# Mutating a minibinder against a small secreted protein

The target is a small secreted protein, or possibly one domain of it: MLPSTLTLLSLALSAVAQLSNLTTPNLNLTALSARDGESTLECWQLANPFQQTTESGITGSLQLSLGELANASYSVVPARFDGGFHHAPAFQYVLFISGLVHISLYKGKDEAWIQGGKYGLIIAADTADRTTHGHLTRYPSAADTVAVSLPIKDRDGFKYSVLHQGPCTEDEVVGL

The starting binder has 64 residues: MARRAFIFNVDNMSKEDFEAAIEDMIESAERDEDDELAEELRELLKENKGGYFFVFKRFFKSKY

The predicted pose of the binder on its target:
């Protein structure tokens, strides 16, 4: 005989209750940062948690304000492109909509592969005033990589904690 | 020691992109003189199509 529906429902309700017992979650993003004049990869937790919104059309959904942004750009990077070493042009979010991105460093061995889409949001903070060499980006996909860059207007007011050195792990990102 | 992440939705990754990522990771491992990792990644490339995604996901989760 199959397991009782009460047993399965009880297990499902326990799982939902465990998730609902968490305080409002925080957003974790891989960030290109700087240390000792060189670019680094870090895992950042943004200080403000998600809130349930009252906004019409998405009432009750989790929402986090990304703050005031400057002029954005839309980029189409060709298949199999080598971007070379460069600095972040601004303190910015970068949303990879599609494609595949490989980020590595001039000093140190930390690196990340980021698939465009759901988990394609990162922060780039290694501007030229903070690092000598910047970071290396390569685009190994056979398709174009599409990105939106979203400069953050208030760098000094941007609040986060560094969870660890190195990029965020899958579990740190996917758990939202 | 190298800290590596591969952040993707396995349901949406093409075989070609998966293979490109693994080839790229082999080059990274070779640059770091991590011959054991490079050889493990070469073996991953040789597996069946479905086996690539399963082994890849398990492999990278266990490395962090």
């Amino acid at each position: 005989m199959l397991p009782s529906t009460l047993t399965l429902l009880s297990l499902a309700l326990s799982a939902v209750a465990q998730l609902s017992n968490l305080t409002t979650p925080n957003l974790n993003l891989t960030a290109l940062s700087a240390r000792d004049g060189e670019s680094t990869l870090e895992c950042w937790q943004l200080a403000n948690p998600f809130q349930q919104t009252t906004e019409s059309g998405i009432t009750g959904s989790l929402q986090l304000s990304l703050g005031e942004l400057a002029n954005a750009s839309y980029s189409v990077v060709p298949a199999r492109f080598d971007g070379g070493f460069h600095h972040a042009p601004a303190f910015q979010y970068v949303l990879f909509i599609s494609g595949l991105v490989h980020i590595s460093l001039y000093k140190g061995k930390d690196e990340a592969w980021i698939q465009g889409g759901k988990y394609g949001l990162i922060i780039a903070a290694d501007t030229a005033d903070r690092t000598t060499h910047g970071h290396l980006t390569r685009y190994p996909s056979a398709a174009d990589t599409v990105a939106v860059s979203l400069p953050i207007k208030d760098r000094d007011g941007f609040k986060y904690s560094v969870l660890h050195q190195g990029p965020c792990t899958e579990d740190e990102v996917v758990g939202l | 020691m190298a800290r590596r992440a591969f952040i993707f939705n396995v349901d949406n990754m093409s075989k070609e992109d998966f293979e490109a990522a693994i080839e790229d990771m082999i080059e990274s491992a070779e640059r770091d003189e991590d011959d054991e990792l490079a050889e493990e990644l070469r073996e991953l490339l040789k597996e069946n199509k479905g086996g690539y995604f399963f082994v890849f996901k398990r492999f990278f989760k266990s490395k962090y």

All structures and effects on binding described here are computer predictions, not measurements.

## Step 1: Ile7Leu

Ile7Leu ranks higher than the starting design and becomes the parent. Position 7 lies on the binder's first strand, whose backbone hydrogen-bonds to the target's Trp113 and Gln115. Leucine keeps that pairing and the contact with target Tyr119, while trading Val173 for Ile114 and Glu170. It branches farther from the backbone than isoleucine, which may suit this surface. Elsewhere, binder Asp17 gains a hydrogen bond to the backbone of target Ala142.

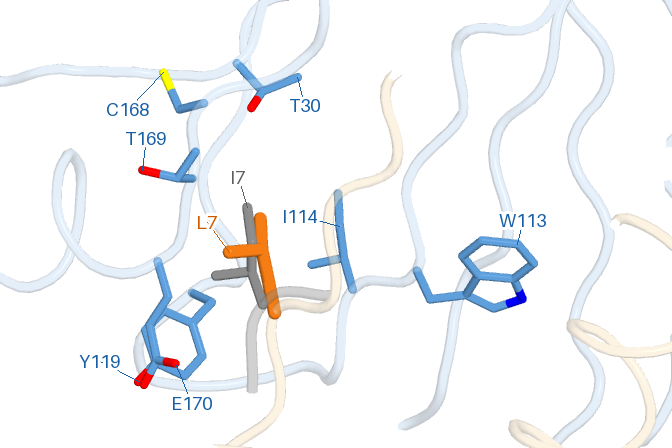
Ile7Leu near Trp113, Ile114, Tyr119 and Glu170, with the old side chain in gray, the new one in orange and target residues in blue. In every panel, a dashed line is a polar contact in that particular model; a bond that most other predictions lack is treated as absent in the text.

## Step 2: Asp24Glu

Asp24Glu ranks lower than the parent and is dropped. From the binder's first helix, aspartate hydrogen-bonds to the target's His102 and Trp113. Glutamate keeps the His102 bond and leans against Pro140, but lets go of Trp113. The extra carbon probably puts the carboxylate out of position to serve both rings.

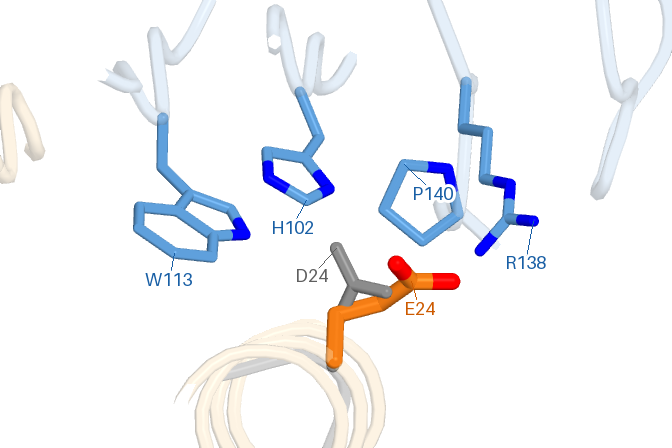
Asp24Glu with target His102, Trp113, Arg138 and Pro140.

## Step 3: Asp17Tyr

With Asp17Tyr, the design ranks far lower, and the parent stays. Aspartate, also on the first helix, hydrogen-bonds to Ser141 and the Ala142 backbone in a target loop. The tyrosine variant cannot be placed reliably on the target, so its contacts are unknown. A large ring may simply not fit here.

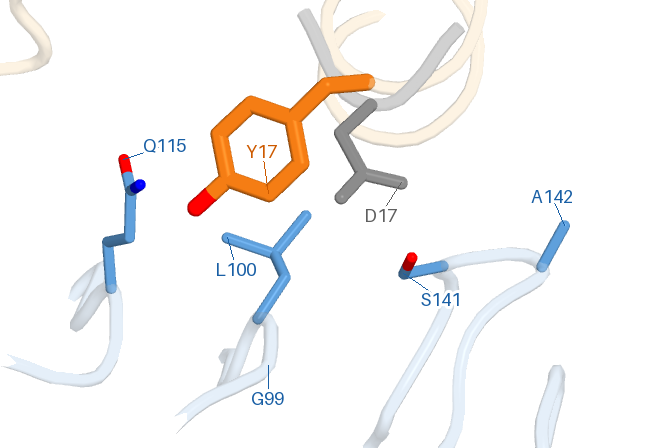
Asp17Tyr beside target Leu100, Gln115, Ser141 and Ala142.

## Step 4: Ala5Gly

Ala5Gly leaves the ranking about where it was and is not kept. Removing this strand residue's methyl group costs a contact with target Pro167, but the backbone bonds to Glu111 and Trp113 survive. The main chain seems to do the important work at this position.

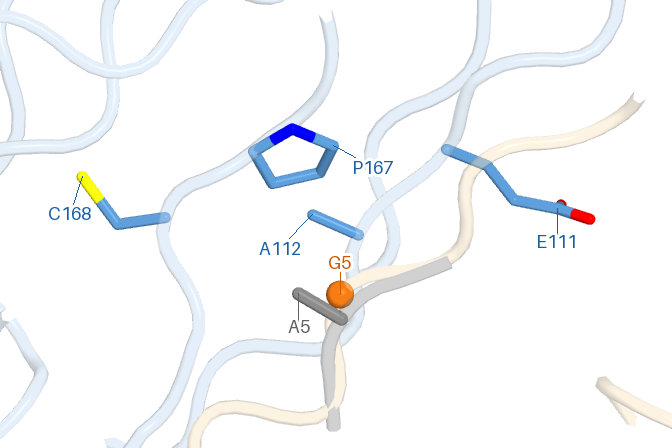
Ala5Gly near target Glu111, Ala112 and Pro167.

## Step 5: Asp17Ser

Asp17Ser ranks about level with the parent, which remains in place. Serine still hydrogen-bonds to target Ser141, though not to Ala142. Together with the tyrosine result, this suggests that a small polar side chain is enough and the negative charge is optional.

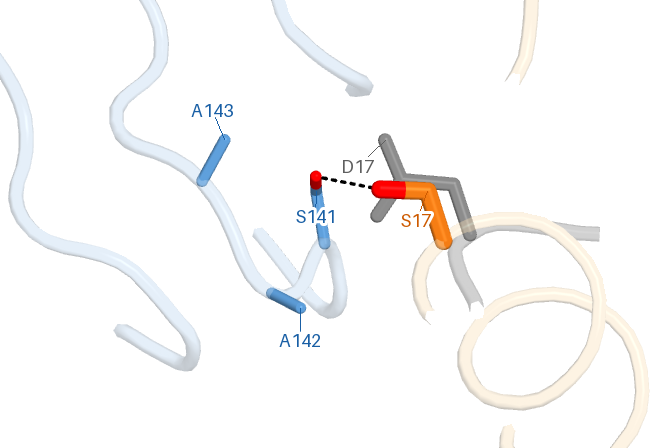
Asp17Ser next to target Ser141, Ala142 and Ala143.

## Step 6: Phe6Val

Phe6Val ranks higher and is carried forward. The phenylalanine on the binder's strand rested against target Trp113, which valine only grazes. Meanwhile, binder Phe8 reaches target Ile114 and binder Asp24 reaches Pro140, although binder Arg31 loses a salt bridge to Glu111 and Asp17 its bond to Ala142. Valine favors strands, and its smaller size may let its neighbors settle, but the contacts offer no clear explanation.

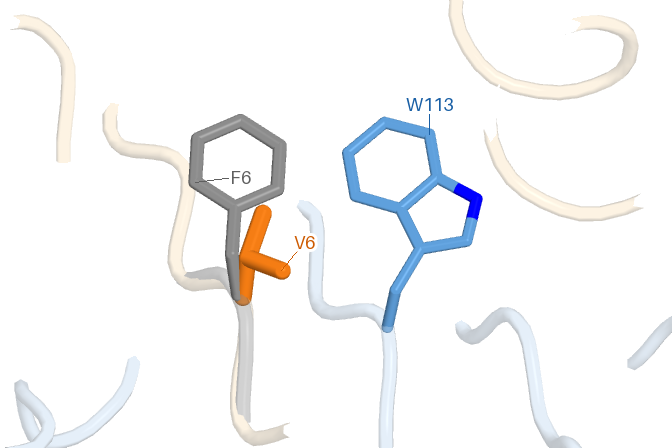
Phe6Val beside target Trp113.

## Step 7: Asn9Asp/Phe60Gln

The pair Asn9Asp/Phe60Gln ranks higher, giving a new parent. In the loop after the binder's strand, Asp9 retains the backbone hydrogen bond to target Gln115 and now touches Lys118, whose positive charge should suit it. On the binder's third helix, Gln60 hydrogen-bonds to target Glu170, where phenylalanine had no lasting contact. Since the mutations arrive together, neither can be given the credit alone.

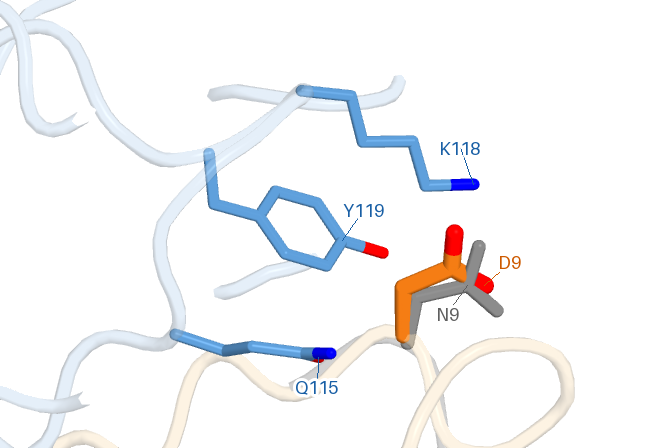
Asn9Asp with target Gln115, Lys118 and Tyr119.

## Step 8: Asp24Glu/Phe54His

Asp24Glu/Phe54His ranks lower and is set aside. Glu24 forms a salt bridge with target Arg138 but again gives up the Trp113 hydrogen bond, and binder Phe8 slips off target Leu100. Position 54, on the third helix, makes no consistent target contact with either side chain. Step 2 makes glutamate the likelier cause, though histidine could contribute.

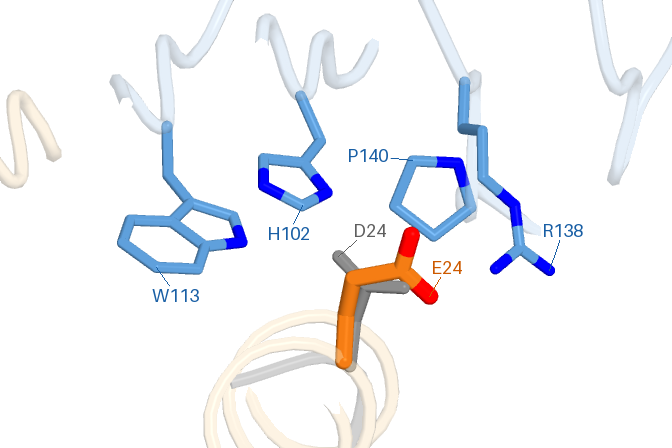
Asp24Glu among target His102, Trp113, Arg138 and Pro140.

## Step 9: Asp32His

The ranking hardly moves with Asp32His, so the parent keeps its aspartate. This first-helix residue lies against target Lys109 and close to the similarly charged Glu111. Histidine removes that like-charge pairing and still touches Lys109, so the repulsion was apparently not much of a burden.

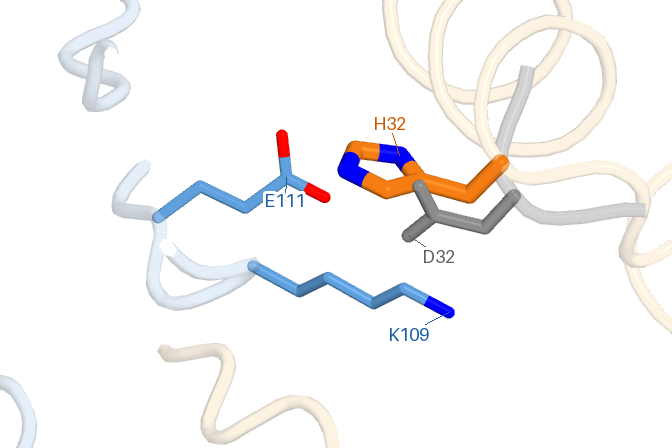
Asp32His near target Lys109 and Glu111.

## Step 10: Met13Phe

Met13Phe ranks far lower and is discarded. From a binder loop, methionine nestles against the target's Leu100 and Gln115. Phenylalanine loses Leu100 and only brushes Gln115, while binder Asp24 parts from Pro140 and Gln60 from Glu170. A rigid ring probably cannot follow the surface as the flexible methionine does.

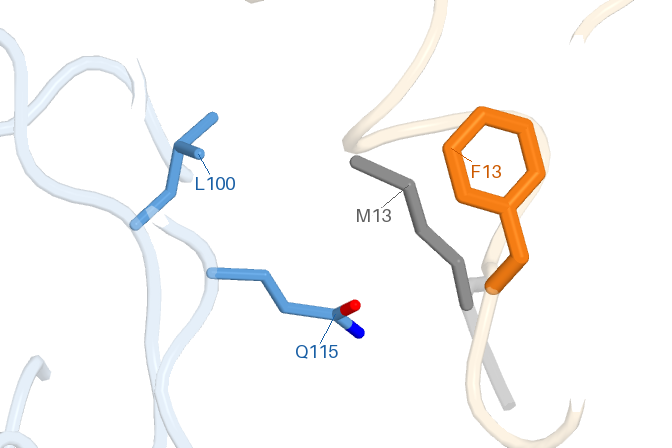
Met13Phe with target Leu100 and Gln115.

## Step 11: Asn48Gly

Asn48Gly makes no real difference to the ranking and is not adopted. Neither side chain engages the target from this binder loop. The hydrogen bond from binder Gln60 to target Glu170 disappears, hinting that it is dispensable.

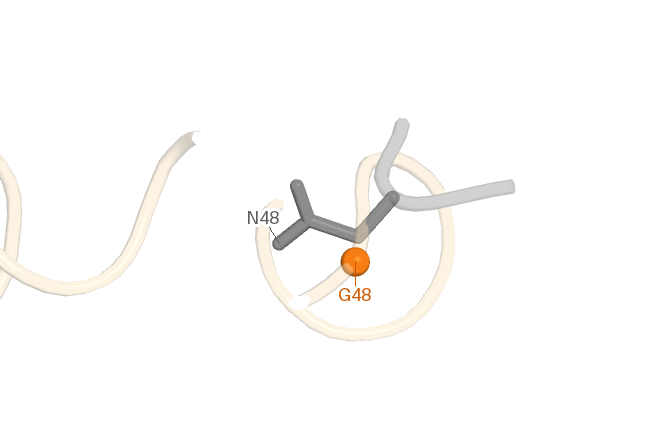
Asn48Gly, with no target residue close enough to draw.

## Step 12: Arg31Ile

After Arg31Ile, the design ranks much as before, and the parent is unchanged. Arg31, on the first helix, no longer has a stable partner on the target, and isoleucine finds none. Binder Gln60 again loses target Glu170 at no evident cost.

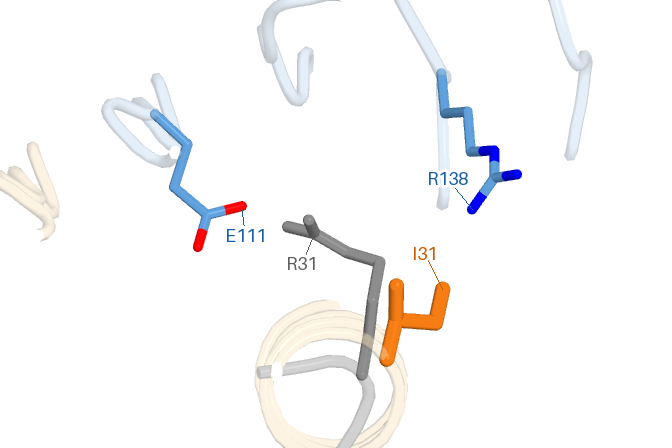
Arg31Ile near target Glu111 and Arg138.

## Step 13: Gln60Lys

Gln60Lys roughly ties with the parent, so glutamine stays. Lysine turns the third helix's hydrogen bond with target Glu170 into a salt bridge. Water may compete for this acid, leaving little to gain from pairing charges.

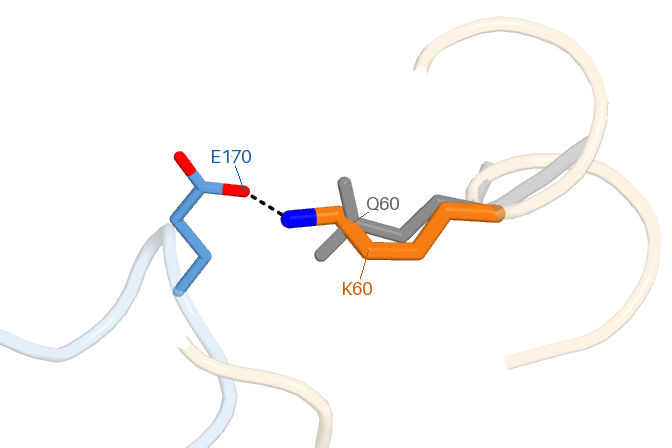
Gln60Lys and target Glu170.

## Step 14: Lys57Arg

Lys57Arg also ranks about the same and is left out. Both side chains reach from the binder's third helix to form a salt bridge with target Glu170, and either positive group seems to serve.

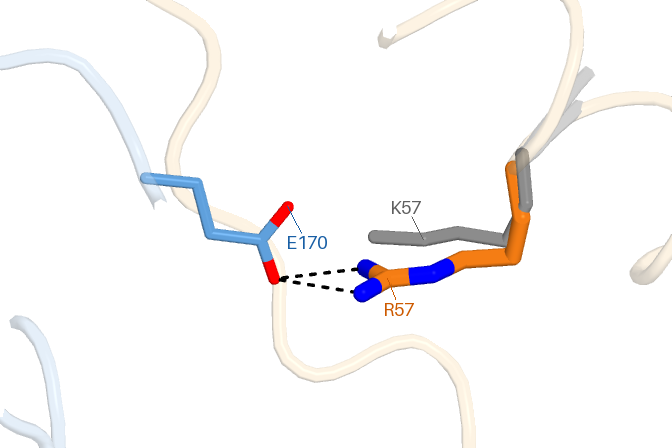
Lys57Arg and target Glu170.

## Step 15: Leu7Ile

Leu7Ile, which reverses the first mutation, ranks lower, so leucine is retained. Isoleucine keeps target Tyr119 and Glu170 but swaps Ile114 for Thr169 and Val173. Its backbone bonds to Trp113 and Gln115 also vanish, and binder Met13 leaves Leu100. Isoleucine did make those backbone bonds in the starting design, so the more consistent explanation is that only leucine reaches Ile114.

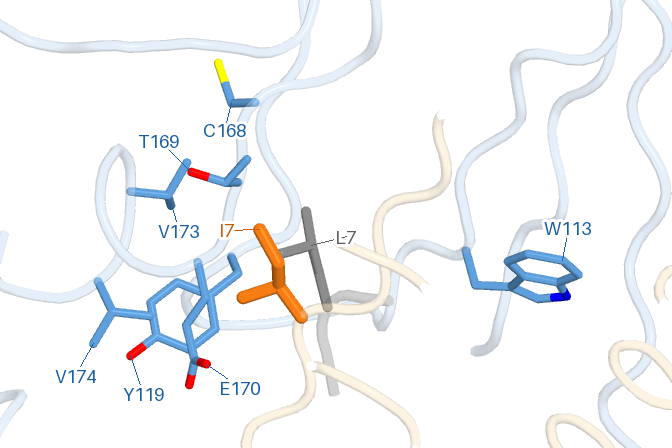
Leu7Ile with target Trp113, Tyr119, Thr169, Glu170 and Val173.

## Step 16: Ala21Ile/Asp32His

Ala21Ile/Asp32His ranks lower, and the parent stands. On the first helix, Ala21 only skims target Leu100, whereas isoleucine presses against both Leu100 and Trp113. Binder Phe8 and Met13 then lose their own contacts with Leu100. His32 touches target Lys109 as it did in step 9, where it was neutral alone. That points to isoleucine, which probably crowds out its neighbors.

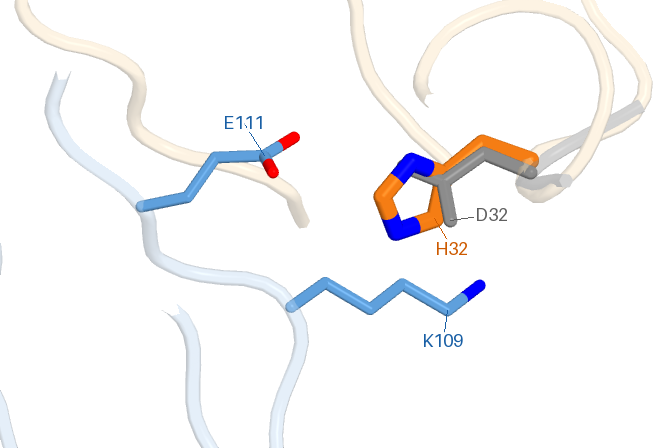
Asp32His beside target Lys109 and Glu111.

## The final design

The best design is the parent from step 7, carrying Phe6Val/Ile7Leu/Asn9Asp/Phe60Gln. It ranks far higher than the start, and its interface is predicted with confidence.

Its sequence is: MARRAVLFDVDNMSKEDFEAAIEDMIESAERDEDDELAEELRELLKENKGGYFFVFKRFQKSKY

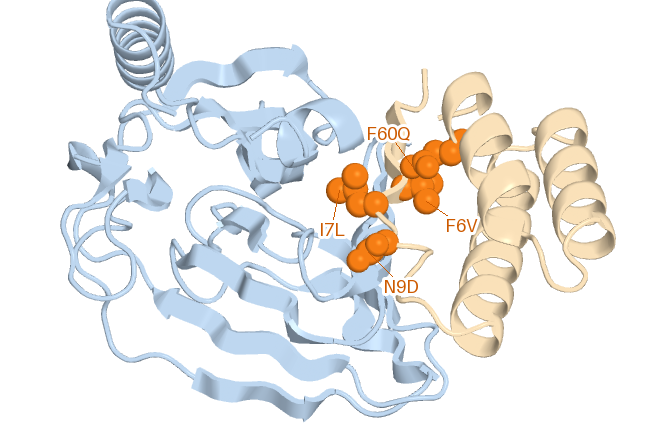
The final complex, with the target in pale blue, the binder in pale orange and side chains that differ from the start as orange spheres.

## What this target wants

The predictions favor a binder strand whose backbone pairs with the target's Glu111, Trp113 and Gln115. Along it, binder Arg3 and Arg4 form salt bridges with target Asp110 and Glu111, though neither arginine was varied. Leucine is preferred to isoleucine at binder position 7, against target Ile114 and Tyr119, and valine to phenylalanine at position 6. Asp9 and Gln60 are favored as a pair.

Around target Leu100, the predictions favor the binder's flexible Met13 alongside Phe8, with a small residue at position 21. The first helix does best with aspartate at 24, bridging target His102 and Trp113, and a small polar residue at 17, facing Ser141. The changes tried singly at binder positions 5, 31, 32, 48, 57 and 60 matter little.

The main thing to avoid is added bulk or length where the fit is already close: tyrosine at binder position 17, phenylalanine at 13, glutamate at 24 and probably isoleucine at 21.